# Nanobody design against a Bacillota collagen-like protein

The target is a collagen-like protein from Bacillota, and the sequence used may be just one domain of it. The site lies beyond the collagen-like repeats, on strands and loops that mix small polar residues with hydrophobic ones. The binder is a 120-residue nanobody (VHH) that starts with all three CDRs against this surface.

All structures and outcomes here are computed by models, and experiments could show different effects.

Target sequence: MYTNFYPRPQRGSSNSCPEWCTIPIPIIPGPQGPAGPQGEPGPQGEPGPTIAATASLSSHAQQVFSPPNYGTVQFDQALELNNITLSSSGRFAIIQIPGLYLFEYGVRSSTGLPGTCTISFSPGGIDQGGTIALSANTLVTGSIIRRIAIQSFVGLHIDSTDNNSSITLPASEDYSNAFLTIARIGPYPV

Starting nanobody: QVQLQESGGGLVQPGGSLRLSCAASGSISGIDFMGWYRQTPGNQRELVATISERDSAVYADSLKGRFTISRENAENTVYLQMNSLKPEDTAIYYCKYEKIGFRSRWLDYWGQGTQVTVSS

In silico complex, binder last:
Amino acid sequence: MYTNFYPRPQRGSSNSCPEWCTIPIPIIPGPQGPAGPQGEPGPQGEPGPTIAATASLSSHAQQVFSPPNYGTVQFDQALELNNITLSSSGRFAIIQIPGLYLFEYGVRSSTGLPGTCTISFSPGGIDQGGTIALSANTLVTGSIIRRIAIQSFVGLHIDSTDNNSSITLPASEDYSNAFLTIARIGPYPV
Amino acid sequence: QVQLQESGGGLVQPGGSLRLSCAASGSISGIDFMGWYRQTPGNQRELVATISERDSAVYADSLKGRFTISRENAENTVYLQMNSLKPEDTAIYYCKYEKIGFRSRWLDYWGQGTQVTVSS
């Protein structure tokens, strides 16, 4: 069975006017005038979103750092990785975006003094502002704000002031023995 | 002290390849990084690539995909494979060795540089 579409004639009005005399003269729009001049730029918009760069690194396994070289904390958990990655060794955050950064870090050691923890940067030069003295069985924390101009590695170096004591971060299933928290807080300052 | 011996520079045509090498010797200890920087006249040294004690690397964005850094830890040697070379890659290339020394002191060592020239 075929289906045809026939438009229905529009019902005409009954009046003394024939259909042709009731057809309104179409208002033919004149040609579109030229587009108006480009307006002034609008008000400056809101500042663009700040590029997020974050990492929350922690460690739970036992780590022992011994003379003469000691070493860098190896992280076994990495959360909130945004434009920051963890190195293949687990020892370094890799910062890829230049900016002003906040670093929070902490270490719980069974040994304490003469142990120290230093936040370390590569490429970095000499930076003396990020060393904390350890305290036995106590989480000791440090904080630093630092500008990062080029892609960089960041890690926590464990050392001792006597170059003779071993430093132990004890294992725990329930608590981290070290952490490094990184947040980009602004663009690279000029 | 750490001494750095660079090699592999030279003259190459555009689109060509070079492999730079740098051997570190002396007081090699602790956690270290090796890398390459380059410098044109009148400018500061700029990062090309840095590699960690294992194989994690960072690169300058402009060199993405053309250059590869690698490292042989048994030889304390770092390599820079440079492919698809352009005239703007013409520079002195410096090897850098970084380590954390006693009392967490960050120590940097530089090579003398090797010239790379890319021209017809």
């Amino acid at each position: 069975m075929y289906t045809n579409f026939y438009p229905r004639p529009q019902r005409g009005s009954s009046n003394s006017c024939p259909e042709w005399c009731t057809i309104p003269i179409p208002i033919i729009p004149g040609p579109q005038g030229p587009a108006g001049p480009q307006g002034e730029p609008g008000p400056q918009g809101e500042p663009g979103p700040t590029i997020a760069a974050t990492a929350s690194l922690s460690s739970h396994a036992q780590q022992v750092f011994s003379p003469p070289n000691y070493g860098t904390v190896q992280f076994d958990q990495a959360l909130e990785l945004n434009n920051i990655t963890l190195s293949s060794s687990g020892r370094f955050a890799i910062i890829q975006i230049p900016g002003l950064y906040l670093f929070e870090y902490g270490v719980r050691s069974s040994t304490g003094l003469p142990g120290t923890c230093t936040i370390s940067f590569s490429p970095g030069g000499i930076d003396q502002g990020g060393t904390i003295a350890l305290s036995a069985n106590t989480l000791v924390t440090g904080s630093i704000i630092r500008r990062i101009a080029i892609q960089s590695f960041v890690g926590l170096h464990i050392d001792s002031t006597d170059n003779n004591s071993s430093i132990t971060l004890p294992a725990s299933e329930d608590y981290s023995n070290a952490f490094l928290t990184i947040a980009r807080i602004g663009p690279y300052p000029v | 002290q750490v001494q750095l011996q660079e090699s592999g520079g030279g003259l190459v045509q555009p689109g060509g390849s070079l492999r730079l090498s740098c051997a570190a010797s002396g007081s090699i200890s602790g956690i270290d990084f090796m890398g390459w920087y380059r410098q044109t006249p009148g400018n500061q040294r700029e990062l090309v690539a840095t590699i960690s004690e294992r194989d994690s690397a960072v690169y300058a964005d402009s060199l993405k995909g053309r250059f590869t850094i690698s490292r042989e830890n048994a030889e304390n040697t770092v390599y820079l494979q440079m492919n698809s070379l352009k005239p703007e890659d013409t520079a002195i290339y410096y090897c850098k060795y970084e380590k954390i020394g006693f009392r967490s002191r960050w120590l940097d060592y530089w090579g003398q540089g090797t010239q790379v020239t890319v021209s017809s």

Numbering runs sequentially along each chain and follows no antibody scheme. A script chooses the mutations, all in the binder. Each trial is built on and compared with the current lead, the best design so far.

## Trial 1: S52→D

Binder S52, in CDR2, rests against target F153. With aspartate there, the nanobody is expected to be a stronger binder, and it becomes the current lead. D52 keeps the F153 contact and also reaches target F92. The slightly longer side chain may fill the space better, and its charge may suit nearby target R91.

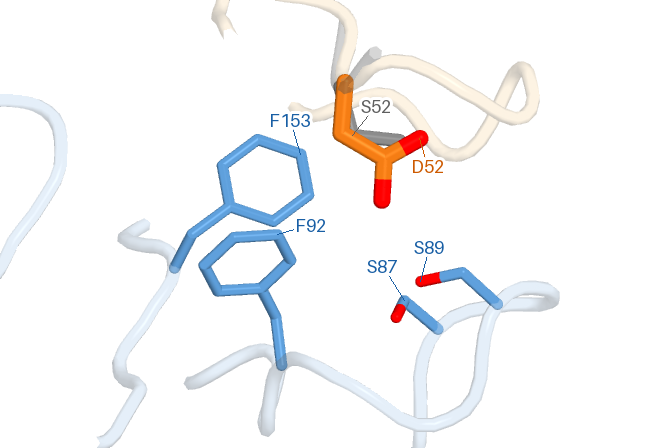
S52→D beside target S87, S89, F92 and F153, with the old side chain gray, the new one orange and target residues blue. Only one of the repeated predictions is pictured each time, with dashes for its possible hydrogen bonds; a bond that most other predictions lack is treated as absent in the text.

## Trial 2: E53→Y, W106→R

In CDR2, E53 hydrogen-bonds to target S89 and forms a salt bridge with R91. In CDR3, W106 lies across target S120, F121, S122, G125 and I126. The pair is predicted to destabilize the complex severely and is dropped. No reliable binding arrangement emerges. Losing the salt bridge or putting a charge on an uncharged patch could each be responsible.

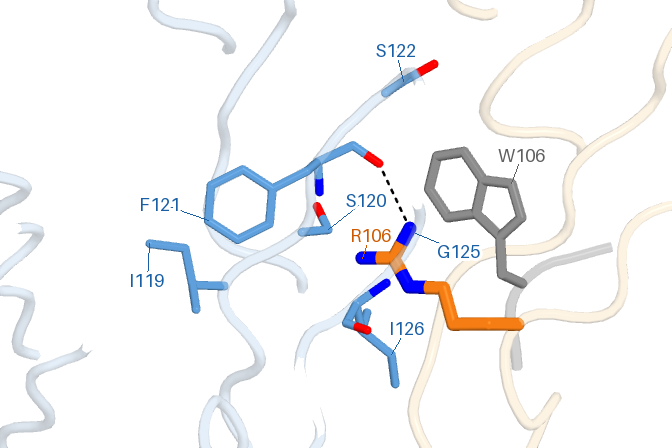
W106→R with target S120, F121, S122, G125 and I126.

## Trial 3: V58→N

V58 of CDR2 sits against target Q151 and F153. The asparagine variant is expected to be a much weaker binder, so valine stays. The model cannot place this nanobody with confidence. Since the two residues are similar in size, the likely problem is a polar amide where a hydrophobic group covered the F153 ring.

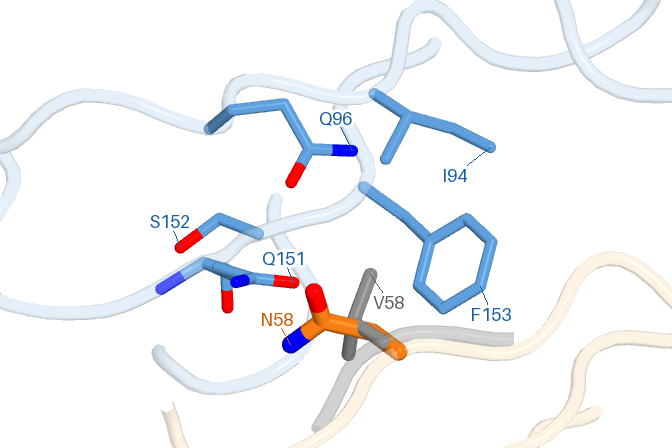
V58→N, overlaid on the earlier pose, near target Q151, S152 and F153.

## Trial 4: F33→L, A57→D, E98→K

F33 in CDR1 contacts target F92, S122 and F153. A57 in CDR2 grazes F153, and E98 in CDR3 hydrogen-bonds to target S122. Together the mutations are predicted to destabilize the complex greatly, and none is kept. The binder's placement becomes uncertain. Removing an aromatic ring, adding a charge near F153 and reversing another charge are all plausible causes.

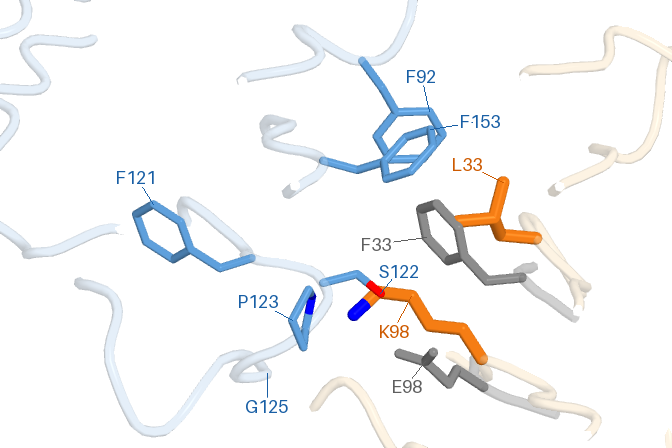
F33→L and E98→K among target F92, S122, P123 and F153.

## Trial 5: I31→S, S56→D

I31 in CDR1 touches target G71, T72, R91 and F92. S56 in CDR2 contacts target S87 and F153 and hydrogen-bonds to the side chain and backbone of S88. This pair is predicted to stabilize the complex, giving a new current lead.

D56 preserves those contacts and adds packing against target S88 and I94. S31 only brushes T72, and binder E53 loses its hydrogen bond to S89. A better fit of aspartate along the serine-rich loop may outweigh the losses, though neither mutation is tested alone.

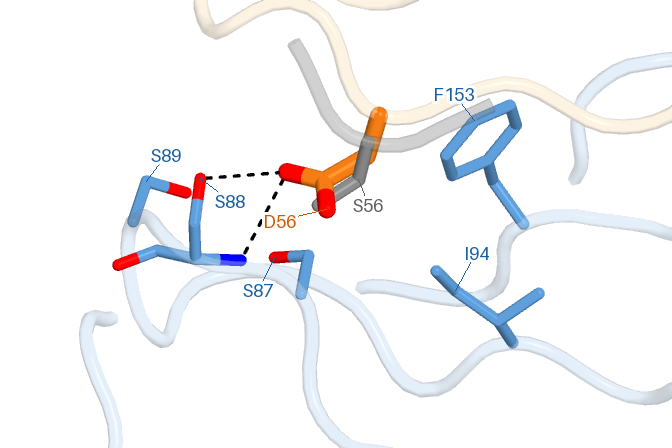
S56→D next to target S87, S88, S89, I94 and F153.

## Trial 6: R54→V, V58→F, F102→V

R54 in CDR2 hydrogen-bonds through its backbone to target S88, touches S89 and sits near the like-charged R91. V58 contacts target Q151, S152 and F153, while F102 in CDR3 lies on T161, D162 and N163. A much weaker binder is expected, and the current lead stands.

The nanobody shifts on the target. V54 retains only S89, F58 only F153, and V102 scarcely reaches D159. Binder D56 gains hydrogen bonds to S87 and S89 but leaves I94, while L47 leaves I150 and D52 leaves F153. Crowding at 58 or lost bulk at 102 may drive the shift.

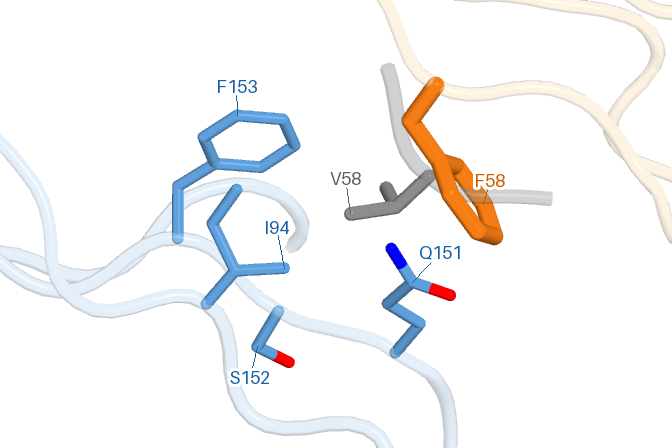
V58→F with target I94, Q151, S152 and F153.

## Trial 7: A57→W

Binder A57 makes only glancing contact with target F153. Tryptophan is predicted to destabilize the complex sharply and is discarded. Despite its size, W57 merely skims I94 and F153. The contacts do not explain the loss, although a bulky ring might strain CDR2.

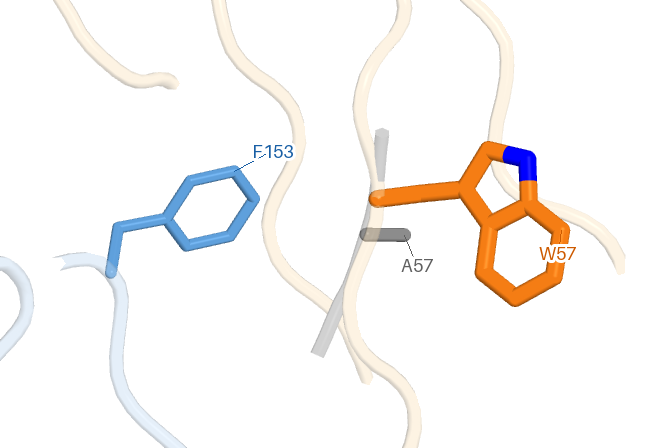
A57→W near target F153.

## Trial 8: D56→G, V58→H

D56 hydrogen-bonds to target S88 and packs against S87, I94 and F153. V58 covers target Q151 to F153. This variant is expected to be a far weaker binder and is set aside. It has no dependable modelled position. Glycine removes the side chain that engages the serine loop, and histidine brings a polar ring to F153, so either could be at fault.

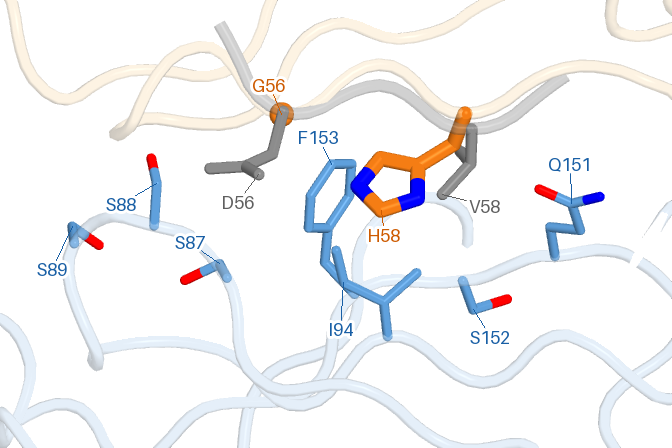
D56→G and V58→H, overlaid on the earlier pose, near target S88, I94, Q151 and F153.

## Trial 9: E98→L, R103→L

In CDR3, E98 hydrogen-bonds to target S122, and R103 lies against target T161 and bonds to its backbone. The leucines are predicted to destabilize the complex, so neither is carried forward. L98 hardly meets S122, and L103 has no lasting target contact. The loss probably reflects leucine's inability to form side-chain hydrogen bonds at one or both positions.

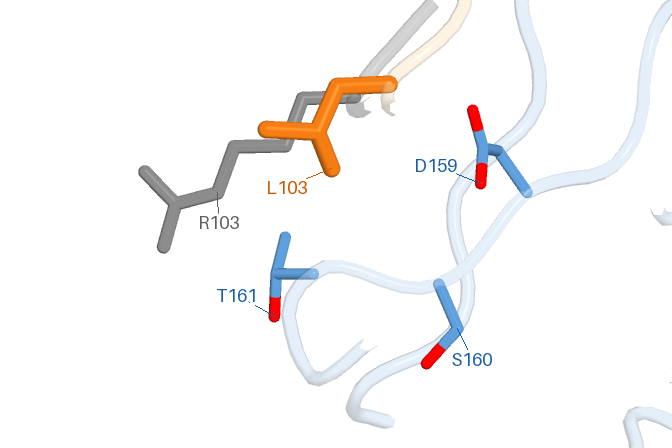
R103→L beside target D159, S160 and T161.

## Trial 10: E53→L

In the current lead, E53 only lightly touches target S89, R91 and F92. With leucine, the nanobody is expected to be a much weaker binder, and glutamate remains.

L53 just brushes R91. In CDR3, E98 gains packing on S122, but R103 stops packing on T161, and S104 loses its packing on T118 and backbone bond to D159. The negative charge near R91 may help orient the binder even without a steady salt bridge.

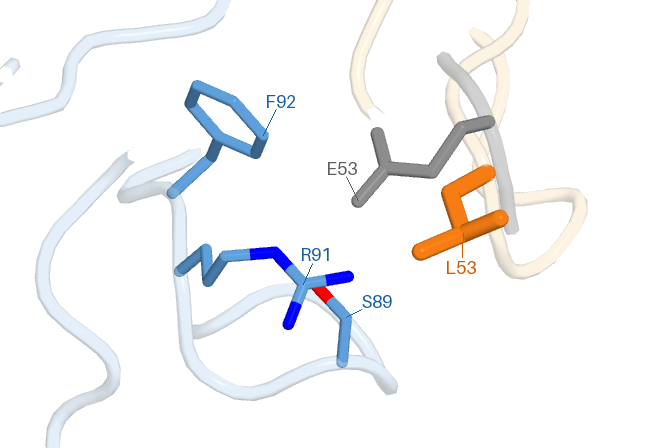
E53→L near target S89, R91 and F92.

## Trial 11: V58→L, S104→H

V58 rests on target Q151, S152 and F153. S104 in CDR3 hydrogen-bonds to target T118 and D159. Predicted stability is essentially unchanged, and the current lead is retained.

L58 keeps valine's partners, suggesting that another aliphatic residue fits. H104 hydrogen-bonds to target T116 and H157, keeps the backbone bond to D159 and packs along both strands. Binder D56 trades its I94 contact for a bond to S87. The extra contacts bring no net gain, though opposing effects could be cancelling.

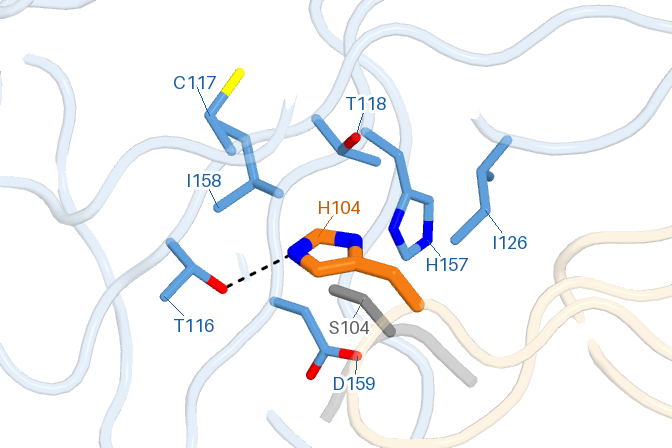
S104→H with target T116, T118, H157 and D159.

## Trial 12: D52→K

Binder D52 lies against target F153. Lysine is predicted to destabilize the complex substantially and is not adopted. K52 touches both F92 and F153, but binder R54 loses its packing on S89 and R103 its packing on T161. Serine is tolerated here and aspartate preferred, so lysine's length or its positive charge near target R91 is the likely cause.

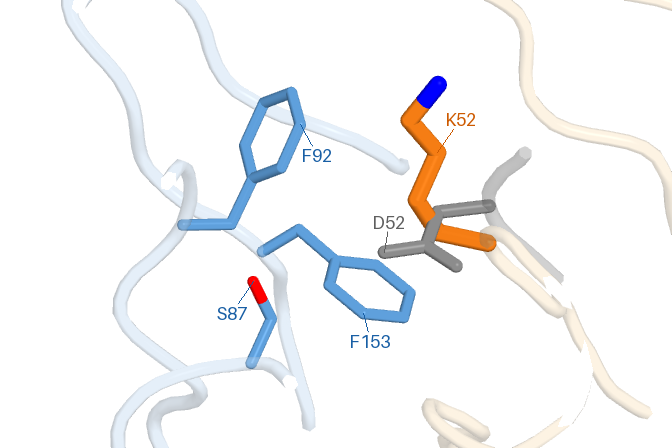
D52→K beside target S87, F92 and F153.

## Trial 13: D52→K, D56→Q, I100→Y

D52 and D56 both contact target F153, with D56 also bonding to S88. I100 in CDR3 rests on target H157. The result is expected to be a far weaker binder and is dropped. No trustworthy pose is found. K52 carries a large penalty alone, so little can be inferred about Q56 or Y100.

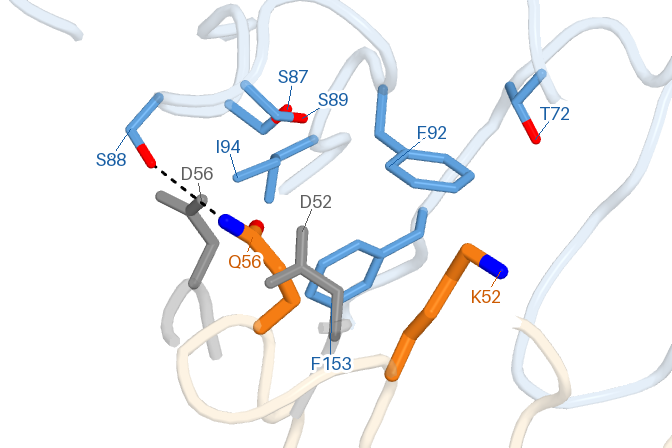
D52→K and D56→Q among target S87, S88, F92, I94 and F153.

## Trial 14: G30→K, F33→G, S104→H

G30 in CDR1 has no stable target contact. F33 touches target F92, S122 and F153, and S104 bonds to T118 and D159. A large destabilization of the complex is predicted, leaving the current lead in place. The binder's position is unresolved. H104 was tolerated in trial 11, which points toward CDR1, most plausibly the cavity left by removing F33's ring.

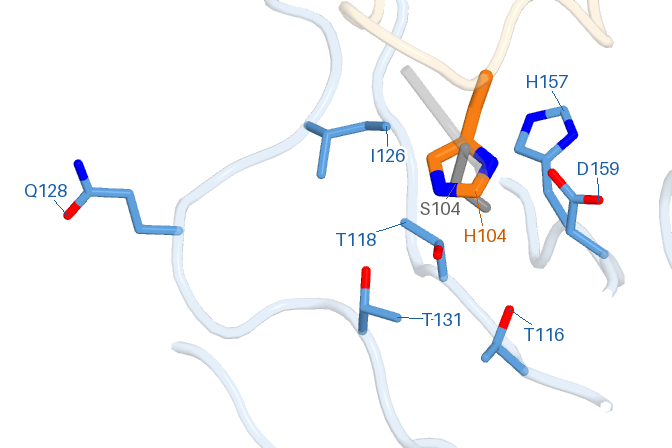
S104→H near target T116, T118, H157 and D159.

## Trial 15: S31→H, V58→H

S31 grazes target T72, and V58 packs along Q151 to F153. With both histidines, a much weaker binder is expected, and neither is kept. The model settles on no convincing pose. Histidine at 58, shared with trial 8, is the likelier cause, although it is never tested alone.

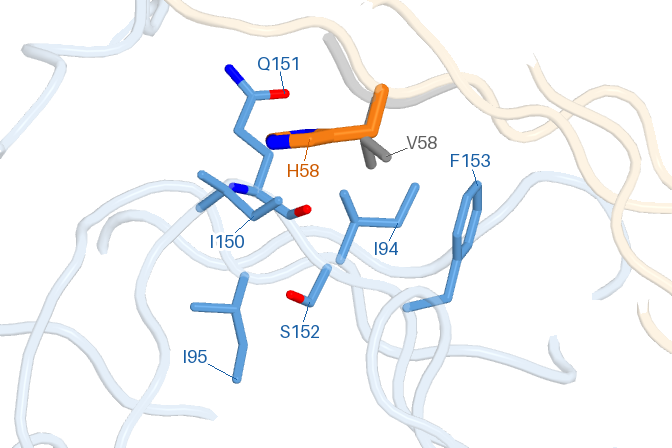
V58→H, overlaid on the earlier pose, near target I94, Q151, S152 and F153.

## Trial 16: R54→G, D55→S, S104→E

R54 bonds through its backbone to target S88, touches S89 and places a positive charge near R91. D55, also in CDR2, has no persistent target contact, while S104 bonds to target T118 and D159. These mutations are predicted to stabilize the complex, and the variant becomes the current lead.

G54 keeps the backbone bond, while S55 and E104 make no steady contact. Binder E53 regains its bond to S89, S29 meets N69, and I100 reaches F92. F102 leaves N163, and R103 leaves T161. Relief of repulsion with R91 is a reasonable explanation, but CDR3 also rearranges, so no single mutation can be credited.

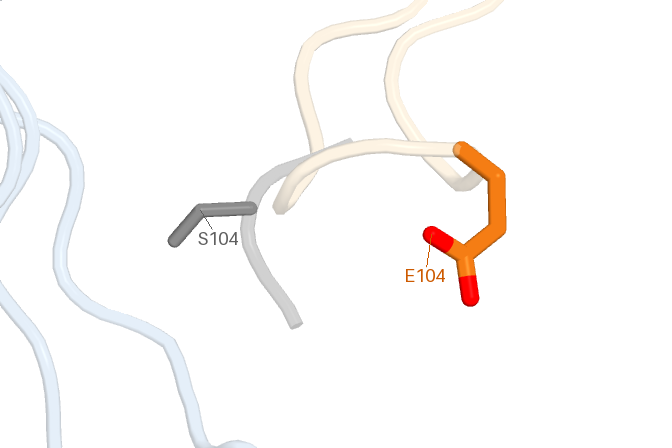
S104→E, with the old binder overlaid on the new pose and no target residue near enough to draw.

## Trial 17: I28→L, W106→Y, L107→A

I28 in CDR1 and L107 in CDR3 have no regular target contact. W106 lies on target S120, G125 and I126. The variant is expected to bind about as well as the current lead, which stays. L28 brushes target N69, A107 remains out of contact, and Y106 keeps G125 and I126 but loses S120. A smaller aromatic ring appears adequate for this patch.

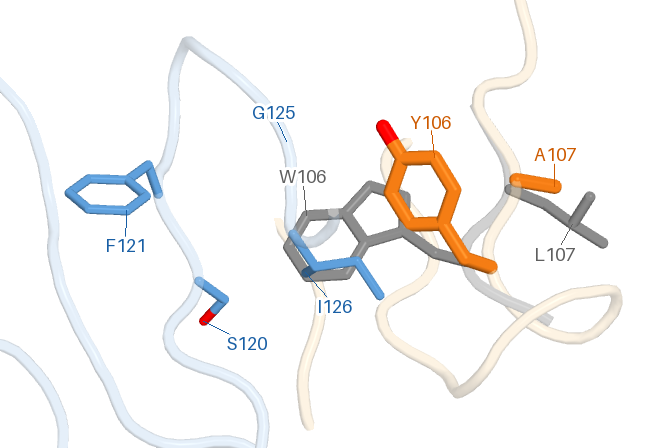
W106→Y and L107→A near target S120, F121, G125 and I126.

## The best design

The design from trial 16 is the best overall, carrying I31→S, S52→D, R54→G, D55→S, S56→D and S104→E. It is expected to be a much stronger binder than the starting nanobody, and its interface is modelled with confidence.

Final sequence: QVQLQESGGGLVQPGGSLRLSCAASGSISGSDFMGWYRQTPGNQRELVATIDEGSDAVYADSLKGRFTISRENAENTVYLQMNSLKPEDTAIYYCKYEKIGFRERWLDYWGQGTQVTVSS

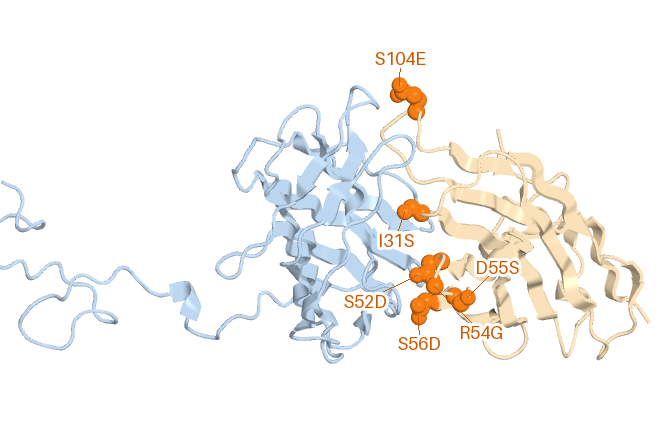
The whole final complex, with the target pale blue, the binder pale orange and side chains that differ from the start as orange spheres.

## What this target wants

The predictions favor hydrophobic cover for target F92 and F153. Binder F33 touches both, and V58 covers F153 and its neighbors. Position 58 appears to need an aliphatic residue such as valine or leucine. Asparagine there is strongly disfavored, as are the combinations that put histidine or phenylalanine at 58 or shrink F33.

Along target S87 to R91, the predictions favor an acidic CDR2: D52 beside the phenylalanines, E53 pairing with R91 and S89, and D56 bonding to S88. Glycine suffices for the backbone bond at 54. Lysine at 52, leucine at 53 and tryptophan at 57 are best avoided.

In CDR3, the models favor keeping polar residues at 98 and 103, with E98 bonding to target S122, and an aromatic ring at 106 over G125 and I126. In the best design, F102 packs on target T116, T131, D159 and T161, and R105 forms a salt bridge with D159, though neither is tested alone. Position 104 appears permissive, and added contacts there bring no clear predicted gain in binding.